How does an antibody hold a surface that is partly greasy, partly charged and rich in proline? The site on this target, a PRC-barrel domain-containing protein from Sorangium cellulosum, mixes small nonpolar side chains with acidic and basic ones across strands, short helices and a loop. A binder has to cover the nonpolar parts without stranding charges away from water.

The structures and the direction of each change in binding are computed predictions, and no measurement has confirmed them. The binder is an antibody Fv whose heavy and light chain residues are marked HC and LC, numbered sequentially along each chain rather than by an antibody scheme. Each design is made from the parent, meaning the best design so far.

Target sequence: MRLTYEQDVRGHSVVDAEGSVIGEVEQLYLDSESMRLAGLRIKLRSEAAEVLGVQHGLFRAGFLDVPAEAIQSLGQAVVLRIQARTLLTPPVSGRPGSPS

Starting Fv: VH: QVQLQQSGAEVKKPGESLKISCKGSGYSFSDSFIGWVRQMPGKGLEWMGIIYTRDSGTRYSPSFQGQVTISADKSISTAYMQWSSLKASDTAMYYCARMPLGLFIIPIFEGGKNTYIWGQGTMVTVSS VL: DIQMTQSPSTLSASVGDRVTITCRASQSIVFLLAWYQQKPGKAPKLLIYQASRRQSGVPSRFSGSESGTEFTLTISSLQPDDFATYYCQQYYNLPLTFGQGTKLEIK

Computed backbone of the complex, before any changes:
């Protein structure tokens, strides 16, 4: 249980449970009551944003917020406990791209 | 500040129709999952179905598919459950609730505006 | 469908006791599990979501944990207000499913 500074994590690649690089860390979130890591904002690669159905374009990146519980490790890369497809559109929505 | 207010208790006869309501207050209704839960007297909780209020997409438990209709009217922040023909076995408490589903609405990122709360329940009694 | 097997069905304990209630999922739900408290005649109240996060206003004596497909609700020092029925619920995939419930009775 060691402290990790934001500078040691921001900009690092984010890799899902299958080893796919989905983007990089844009921002950390802290729980203001406990001062613990609450989650991450991920700046998605265009390919990952397209697969996940996250809106993006030539002039703006797609972003995704992931809760701290989804993080397996914080190191040279941030490794997630989940596959990228687990971050799919709501299963009750009419949006395409939900495999389950 | 999110509240779910359900319509009052109902006493009905078998074969009658019924529509009960669940009115939300606050922004959470306009982009939330509203689920319906049955609790028969003395029994546990049974998920009946869910609606995504943004686009009215619905999904039902296999046990309730075809037996009830879930809908919503965003203009008045209200979700509904409707039976076309009630049975005595429909006697139960019915709750609506703002429910989590997957990672699509994460309360910690919504700054406390999106609490997972339950309505007070609507008791439905169906008897001859 | 994902089945949630909750145990025990009934638990008797004294004020001040540490109690644990367990749910096992029939398949992986990662961390997408909630714990609810229900008192007689009242609607359920969310205690824990994402397996371990307390809902706002829930006392710190309530905690949740996960190990594989097993999830545990712990009350570190039981209070008189804690007698109720407790339910787990997975929200990983549809249909959403509840455990059978655990009635906590205080001696």
């Amino acid at each position: 249980m060691r402290l990790t500074y934001e500078q040691d994590v921001r900009g690092h690649s984010v890799v899902d449970a299958e080893g796919s690089v989905i983007g990089e860390v844009e921002q950390l979130y802290l729980d203001s009551e406990s001062m613990r890591l609450a989650g991450l904002r991920i700046k998605l690669r265009s390919e990952a944003a397209e697969v996940l159905g996250v809106q993006h374009g030539l002039f703006r990146a797609g972003f995704l917020d992931v809760p701290a519980e989804a993080i397996q490790s914080l190191g040279q890369a941030v490794v997630l406990r989940i596959q990228a497809r687990t971050l799919l559109t709501p299963p009750v929505s009419g949006r395409p791209g939900s495999p389950s | 500040q999110v509240q779910l207010q359900q319509s009052g208790a109902e006493v009905k006869k078998p074969g009658e129709s019924l529509k009960i309501s669940c009115k939300g207050s606050g922004y959470s209704f306009s982009d939330s999952f509203i689920g319906w839960v049955r609790q028969m007297p003395g029994k546990g909780l049974e998920w009946m179905g869910i609606i995504y209020t943004r686009d009215s997409g619905t999904r039902y438990s296999p046990s309730f598919q075809g037996q009830v209709t879930i809908s919503a009217d965003k203009s008045i922040s209200t979700a509904y459950m409707q039976w076309s023909s009630l049975k005595a076995s429909d006697t139960a408490m019915y709750y609506c609730a703002r429910m989590p589903l997957g990672l699509f609405i994460i309360p910690i990122f919504e700054g406390g505006k999106n609490t997972y709360i339950w309505g007070q329940g609507t008791m439905v009694t169906v008897s001859s | 469908d994902i089945q949630m097997t909750q145990s025990p069905s009934t638990l008797s304990a004294s004020v001040g006791d540490r109690v644990t209630i367990t749910c096992r999922a029939s398949q992986s739900i990662v961390f997408l599990l909630a714990w609810y408290q229900q008192k007689p005649g009242k609607a359920p109240k969310l205690l824990i979501y994402q397996a371990s996060r307390r809902q706002s206003g829930v006392p710190s004596r309530f905690s949740g944990s996960e190990s594989g497909t097993e999830f545990t609700l712990t009350i570190s020092s039981l209070q008189p207000d804690d007698f109720a029925t407790y339910y787990c619920q997975q929200y990983y995939n549809l249909p959403l499913t509840f455990g059978q419930g655990t009635k906590l009775e205080i001696k």

The first design changes HC threonine 58 to valine and HC phenylalanine 104 to valine. Thr58, in CDR-H2, only grazes target Val92, while Phe104, in CDR-H3, lies along the target from Leu87 through Pro91. The predicted verdict is an impaired binder, so the parent stays. No reliable bound structure emerges. A small valine may fail to cover what the ring covers in this pose, but either replacement could be responsible.

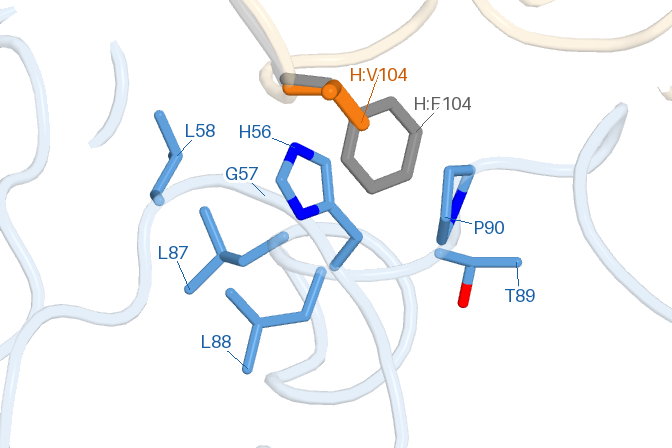
HC phenylalanine 104 to valine near target Leu87, Leu88, Thr89 and Pro90, with the old side chain gray, the new one orange and target residues blue. Each close-up shows one of several predicted models, with close polar atoms joined by dashes; some don't hold up in repeat predictions, and the text doesn't count them.

The next design changes LC phenylalanine 31 to proline. This CDR-L1 ring rests on target Pro67, Glu69 and Ala70, where a strand leads into a helix. Applied to the parent, the replacement is predicted to disfavor binding strongly and is discarded. The variant cannot be placed with confidence. Proline removes a broad aromatic face and restricts the backbone, and both effects may matter.

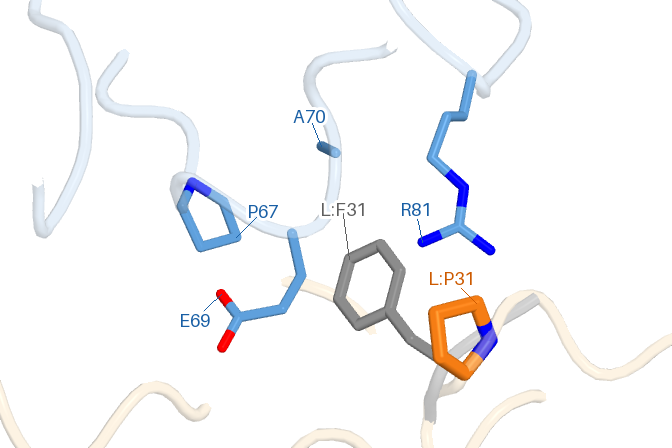
LC phenylalanine 31 to proline, overlaid on the parent's pose beside target Pro67, Glu69, Ala70 and Arg81.

In CDR-H3, changing HC isoleucine 106 to leucine alters a side chain that also touches target Pro67. This variant brings no predicted gain or loss, and the parent stands. Leucine reaches the same proline, suggesting that this nonpolar contact tolerates a shift in branching.

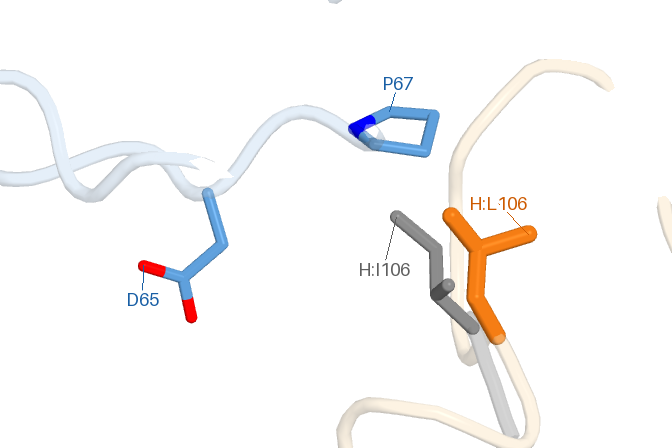
HC isoleucine 106 to leucine, with target Asp65 and Pro67.

Farther along that loop, a design changes HC isoleucine 108 to tyrosine and HC phenylalanine 109 to tyrosine. Ile108 meets target Ala38, and Phe109 sits against target Tyr29, Asp65, Val66 and Pro67. The computed verdict is weaker binding, and neither replacement is kept. There is no dependable pose to inspect. Extra bulk at 108 or a poorly accommodated hydroxyl at 109 might crowd the target's strands.

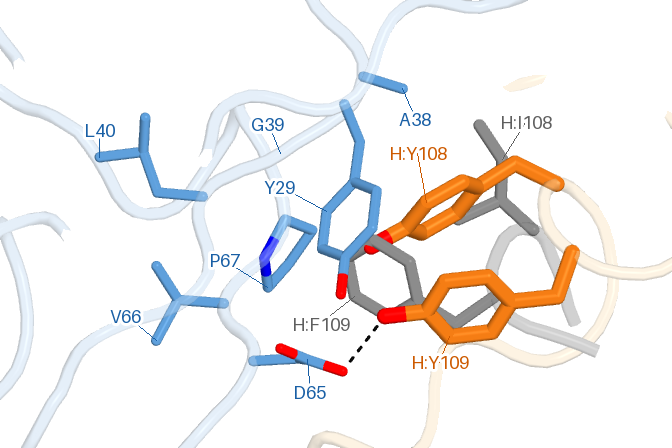
HC isoleucine 108 to tyrosine and phenylalanine 109 to tyrosine, with target Tyr29, Ala38, Asp65, Val66 and Pro67.

Another pair changes LC phenylalanine 31 to glutamate and LC serine 52 to glutamate. Phe31 covers the target patch at Pro67, Glu69 and Ala70, while Ser52, in CDR-L2, just brushes Glu69. In the parent, these replacements are predicted to disfavor binding sharply, so both are left behind. No trustworthy structure results. Loss of the ring is a plausible cause, perhaps compounded by placing negative charges near target Glu69.

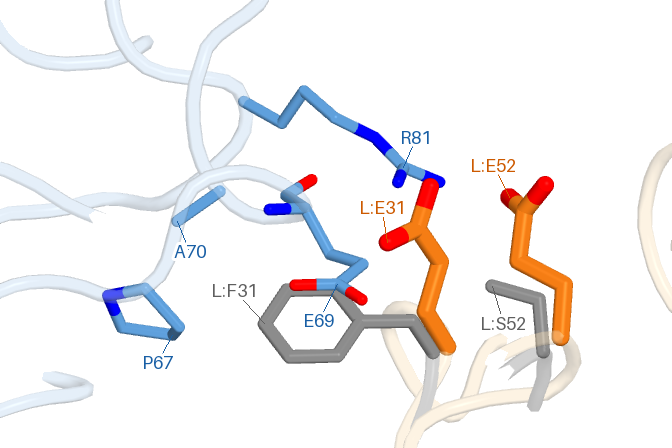
LC phenylalanine 31 to glutamate and serine 52 to glutamate, overlaid on the parent's pose near target Pro67, Glu69, Ala70 and Arg81.

Next come HC glycine 57 to leucine and HC phenylalanine 104 to methionine. Gly57, in CDR-H2, scarcely reaches target Val92, whereas Phe104 lines target Leu87 through Pro91. This variant is dropped, with worse predicted binding and an uncertain pose. Flexible methionine may substitute poorly for the ring here, or leucine may strain a backbone suited to glycine.

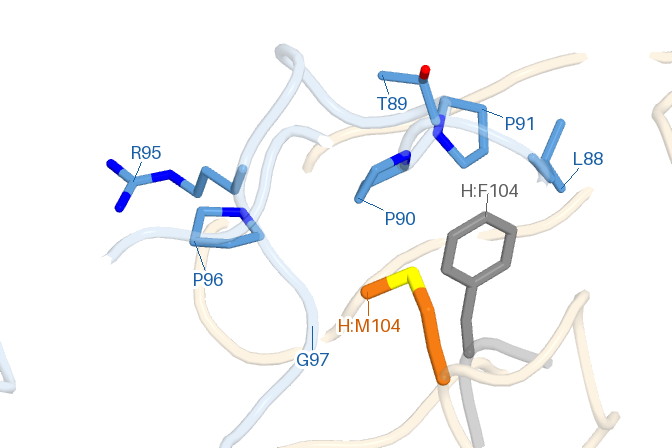
HC phenylalanine 104 to methionine, with target Leu88 through Pro91 and Arg95 through Gly97.

The following design changes HC threonine 58 to proline and LC phenylalanine 31 to leucine. The threonine lightly touches target Val92, and the phenylalanine lies over target Pro67, Glu69 and Ala70. The predicted verdict is a greatly impaired binder, and the parent is retained. Its contacts cannot be read reliably. Leucine is still nonpolar, so the result hints that ring shape matters at LC 31, although the new proline could also be harmful.

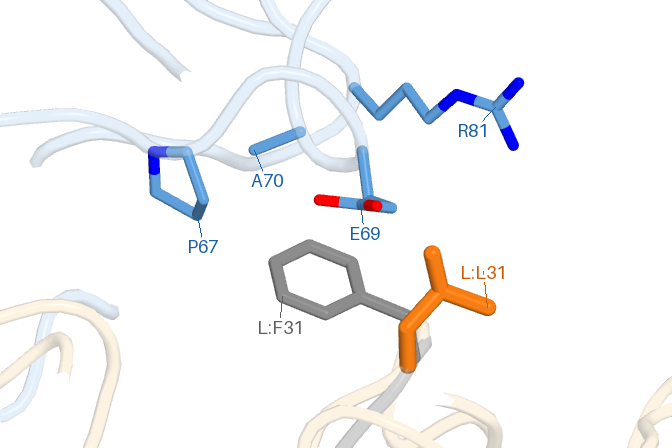
LC phenylalanine 31 to leucine, with target Pro67, Glu69, Ala70 and Arg81.

Now consider HC arginine 59 to proline together with LC valine 30 to glutamate. Arg59, in CDR-H2, hydrogen-bonds to the backbone of target Pro91 and leans on Val92. Val30, in CDR-L1, touches target Arg81 and Ile82. Applied to the parent, the pair is expected to disfavor binding greatly and is set aside. No convincing pose is found. Any attraction between glutamate and target Arg81 is apparently outweighed, perhaps by lost packing or a distorted CDR-H2.

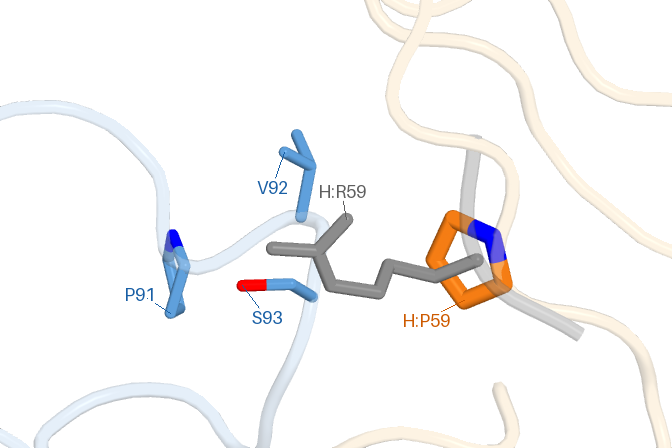
HC arginine 59 to proline, with target Pro91, Val92 and Ser93.

A related design changes HC arginine 59 to leucine and LC asparagine 93 to histidine. The arginine engages target Pro91 and Val92, while the asparagine, in CDR-L3, has no lasting target contact. The variant is one to drop, as it is predicted to bind worse. Its geometry is unresolved. Leucine lacks arginine's reach and polar tip, which may suit the target loop's exposed backbone, but an effect of histidine cannot be excluded.

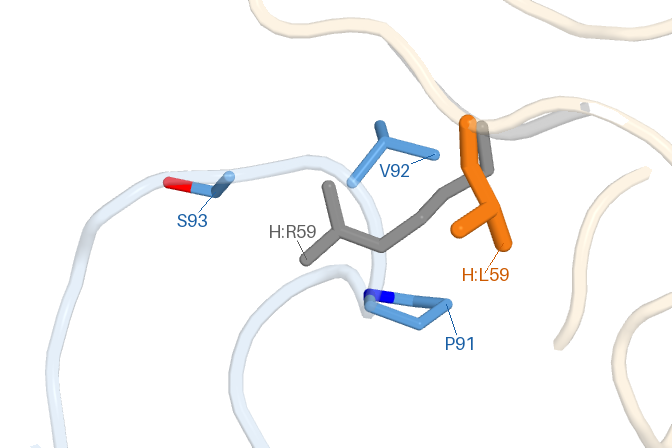
HC arginine 59 to leucine, overlaid on the parent's pose beside target Pro91, Val92 and Ser93.

Changing HC arginine 59 to lysine alters the same contact with target Pro91 and Val92, this time alone. The computed verdict is an equivalent binder, so arginine stays. Lysine still touches Val92 but lacks the bond to Pro91. HC Asp55 also loses its bond to the target Gly94 backbone, and HC Phe109 leaves target Pro67. Those contacts seem dispensable, and a long, positive side chain may be enough at 59.

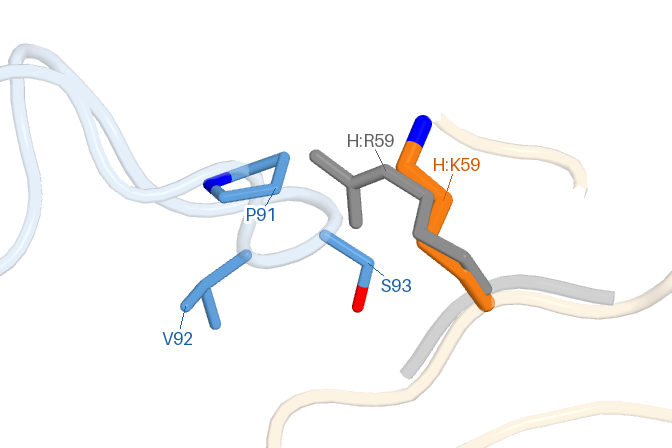
HC arginine 59 to lysine, with target Pro91, Val92 and Ser93.

The next design changes HC leucine 101 to tyrosine and LC glutamine 50 to tyrosine. Leu101, in CDR-H3, rests on target Pro91, while Gln50, in CDR-L2, touches and hydrogen-bonds to target Glu69. Together the replacements are predicted to favor binding, and this design becomes the parent.

The pose shifts. HC Tyr101 keeps the Pro91 contact, and LC Tyr50 gives up the hydrogen bond while lying against both Pro67 and Glu69. The bond from HC Asp55 to target Gly94 disappears, as does the contact of HC Phe109 with target Pro67. Aromatic faces often pair well with proline rings, which could explain the gain, though neither tyrosine can be credited alone.

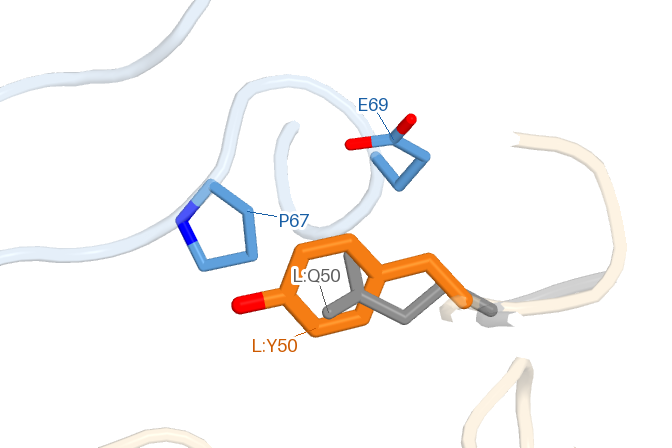
LC glutamine 50 to tyrosine, with target Pro67 and Glu69.

On this parent, a design changes HC arginine 54 to glutamine and HC isoleucine 108 to valine. Arg54, in CDR-H2, makes no persistent contact, and Ile108 touches target Ala38. The variant shows neither gain nor loss in predicted binding and is not adopted. Glutamine remains uninvolved, valine still reaches Ala38, and HC Tyr101 picks up target Val92. Isoleucine's extra carbon appears to contribute little.

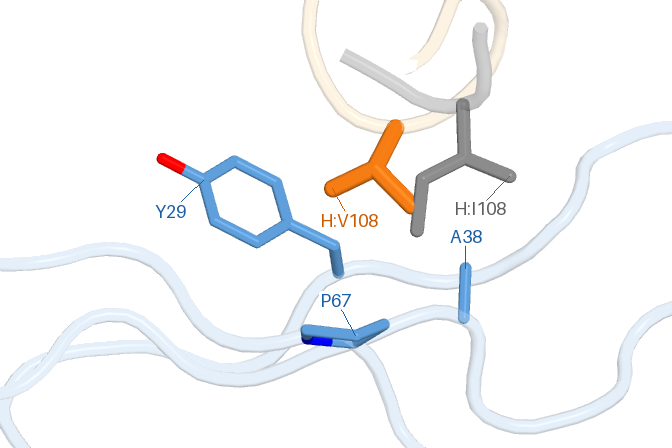
HC isoleucine 108 to valine, with target Tyr29, Ala38 and Pro67.

Within CDR-H3, the next pair is HC phenylalanine 104 to glutamine and HC isoleucine 108 to leucine. In the current pose Phe104 lies against target Leu64, and Ile108 against target Ala38. The predicted verdict is an improved binder, and both replacements pass into the new parent.

Gln104 only skims target Thr89, and Leu108 has no stable contact in this model. HC Tyr101 gains target Val92, while HC Phe109 loses target Val66. These contacts do not explain the improvement. However, Phe104 has already left its original seat along target Leu87 through Pro91, which may be why the ring can now be spared.

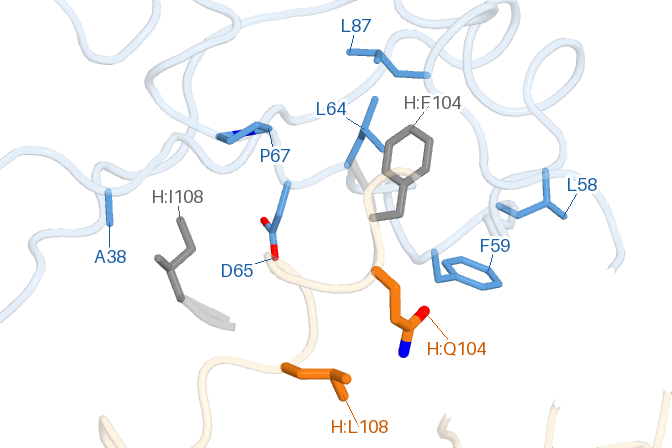
HC phenylalanine 104 to glutamine and isoleucine 108 to leucine, with target Ala38, Leu64, Asp65, Pro67 and Leu87.

In CDR-L2, LC serine 56 to glycine removes the side chain of a residue that hydrogen-bonds to target Glu33. Applied to the parent, it is predicted to be binding-neutral, and serine stays. Glycine makes no sustained contact. The bond probably earns little because water can satisfy both partners.

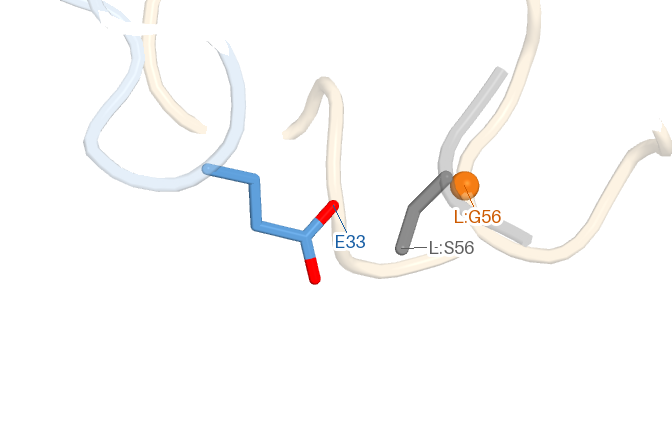
LC serine 56 to glycine, with target Glu33.

Changing HC leucine 103 to isoleucine reshapes a CDR-H3 side chain that touches target Pro67 and Leu87. This variant is a keeper, predicted to bind better, and becomes the parent. Isoleucine preserves those contacts and adds target Thr86. HC Tyr101 trades its packing and backbone hydrogen bond with target Thr89 for a bond to the Pro91 backbone, and HC Tyr52 leaves target Val92. Branching closer to the backbone may fit the target's short helix better and reseat the neighboring residues.

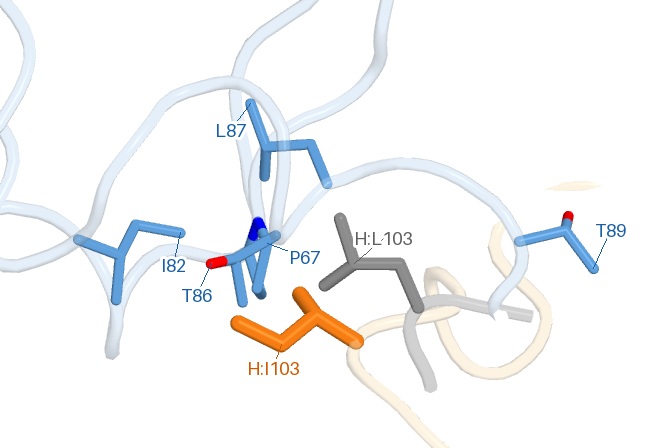
HC leucine 103 to isoleucine, with target Pro67, Ile82, Thr86, Leu87 and Thr89.

Another design changes HC threonine 58 to valine and LC arginine 53 to tryptophan. Thr58 now shares a backbone-to-backbone hydrogen bond with target Ser93. Arg53, in CDR-L2, lies against target Ala38 and Glu69, bonding to the former's backbone and forming a salt bridge with the latter. The computed verdict is a severely impaired binder, so the parent stands.

The pose moves and Val58 disengages. Tryptophan touches target Ala38, Pro67 and Glu69 and hydrogen-bonds to Glu69, but the salt bridge and the Ala38 bond are gone. HC Tyr101 also loses its bond to target Pro91, while HC Ile103 and Leu108 part from target Thr86 and Tyr29, respectively. Lost charge pairing and added bulk are likely causes, although valine may contribute.

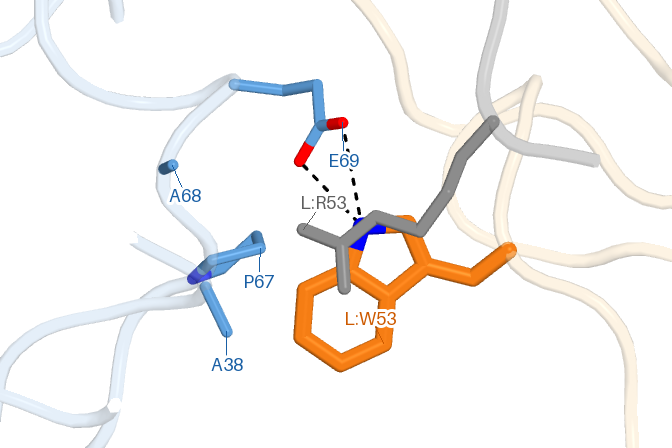
LC arginine 53 to tryptophan, with target Ala38, Pro67, Ala68 and Glu69.

In CDR-L3, LC tyrosine 92 to leucine changes a residue with no consistent target contact. In the parent, this replacement is predicted to leave binding about the same, and it is not retained. Leucine likewise stays off the target. HC Ile50 gains a contact with target Val92, apparently to little effect.

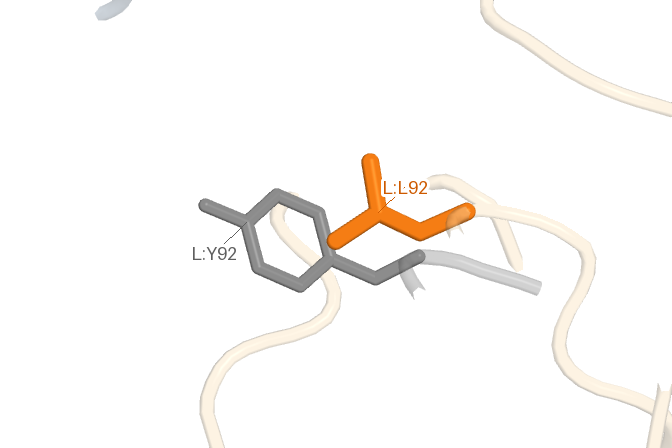
LC tyrosine 92 to leucine, with no target residue near enough to draw.

A further design combines LC tyrosine 92 to leucine with HC phenylalanine 33 to tyrosine. Tyr92 does not engage the target, while Phe33, in CDR-H1, meets target Thr89 and Val92. The variant offers no predicted gain or loss, leaving the parent in place. Tyr33 retains only Val92, and Leu92 remains out of contact. The added hydroxyl seems tolerated but finds no target partner.

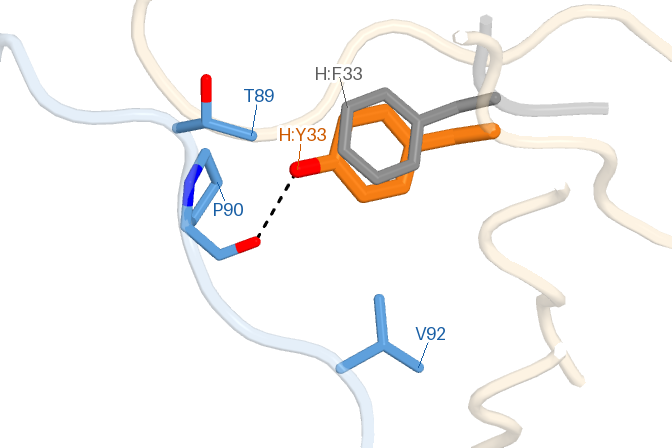
HC phenylalanine 33 to tyrosine, with target Thr89, Pro90 and Val92.

The best design overall carries HC leucine 101 to tyrosine, HC leucine 103 to isoleucine, HC phenylalanine 104 to glutamine, HC isoleucine 108 to leucine and LC glutamine 50 to tyrosine. It is predicted to bind far better than the starting Fv, with a confidently modelled interface.

Final Fv: VH: QVQLQQSGAEVKKPGESLKISCKGSGYSFSDSFIGWVRQMPGKGLEWMGIIYTRDSGTRYSPSFQGQVTISADKSISTAYMQWSSLKASDTAMYYCARMPYGIQIIPLFEGGKNTYIWGQGTMVTVSS VL: DIQMTQSPSTLSASVGDRVTITCRASQSIVFLLAWYQQKPGKAPKLLIYYASRRQSGVPSRFSGSESGTEFTLTISSLQPDDFATYYCQQYYNLPLTFGQGTKLEIK

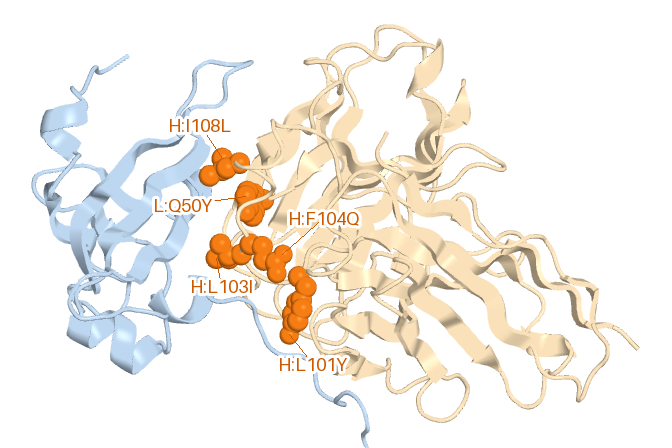
The whole final complex, with the target pale blue, the binder pale orange and side chains that differ from the start as orange spheres.

The predictions favor a binder that surrounds target Pro67 with aromatic and branched nonpolar side chains: LC Phe31, LC Tyr50, HC Ile103 and HC Ile105. The isoleucine at HC 103, which also reaches target Thr86 and Leu87, is the one gain traced to a single replacement. Around this patch, opposite charges meet, with LC Arg53 at target Glu69 and the untested LC Glu66 at target Arg81. HC Leu108 and Phe109 extend the interface to target Tyr29 and Asp65.

Along the target loop from Thr89 to Ser93, the favored design combines the rings of HC Phe33, Tyr52 and Tyr101 with hydrogen bonds from HC Tyr101, Thr58 and Arg59. A long, positive residue appears to suit HC 59, while the preference at HC 104 seems to depend on the pose.

The predictions argue most clearly against giving up the ring at LC 31. With less certainty, because the replacements come in pairs, they also discourage removing the positive charge at LC 53 or HC 59, adding acids near target Glu69, putting proline at HC 58 or 59, and placing tyrosines at both HC 108 and 109.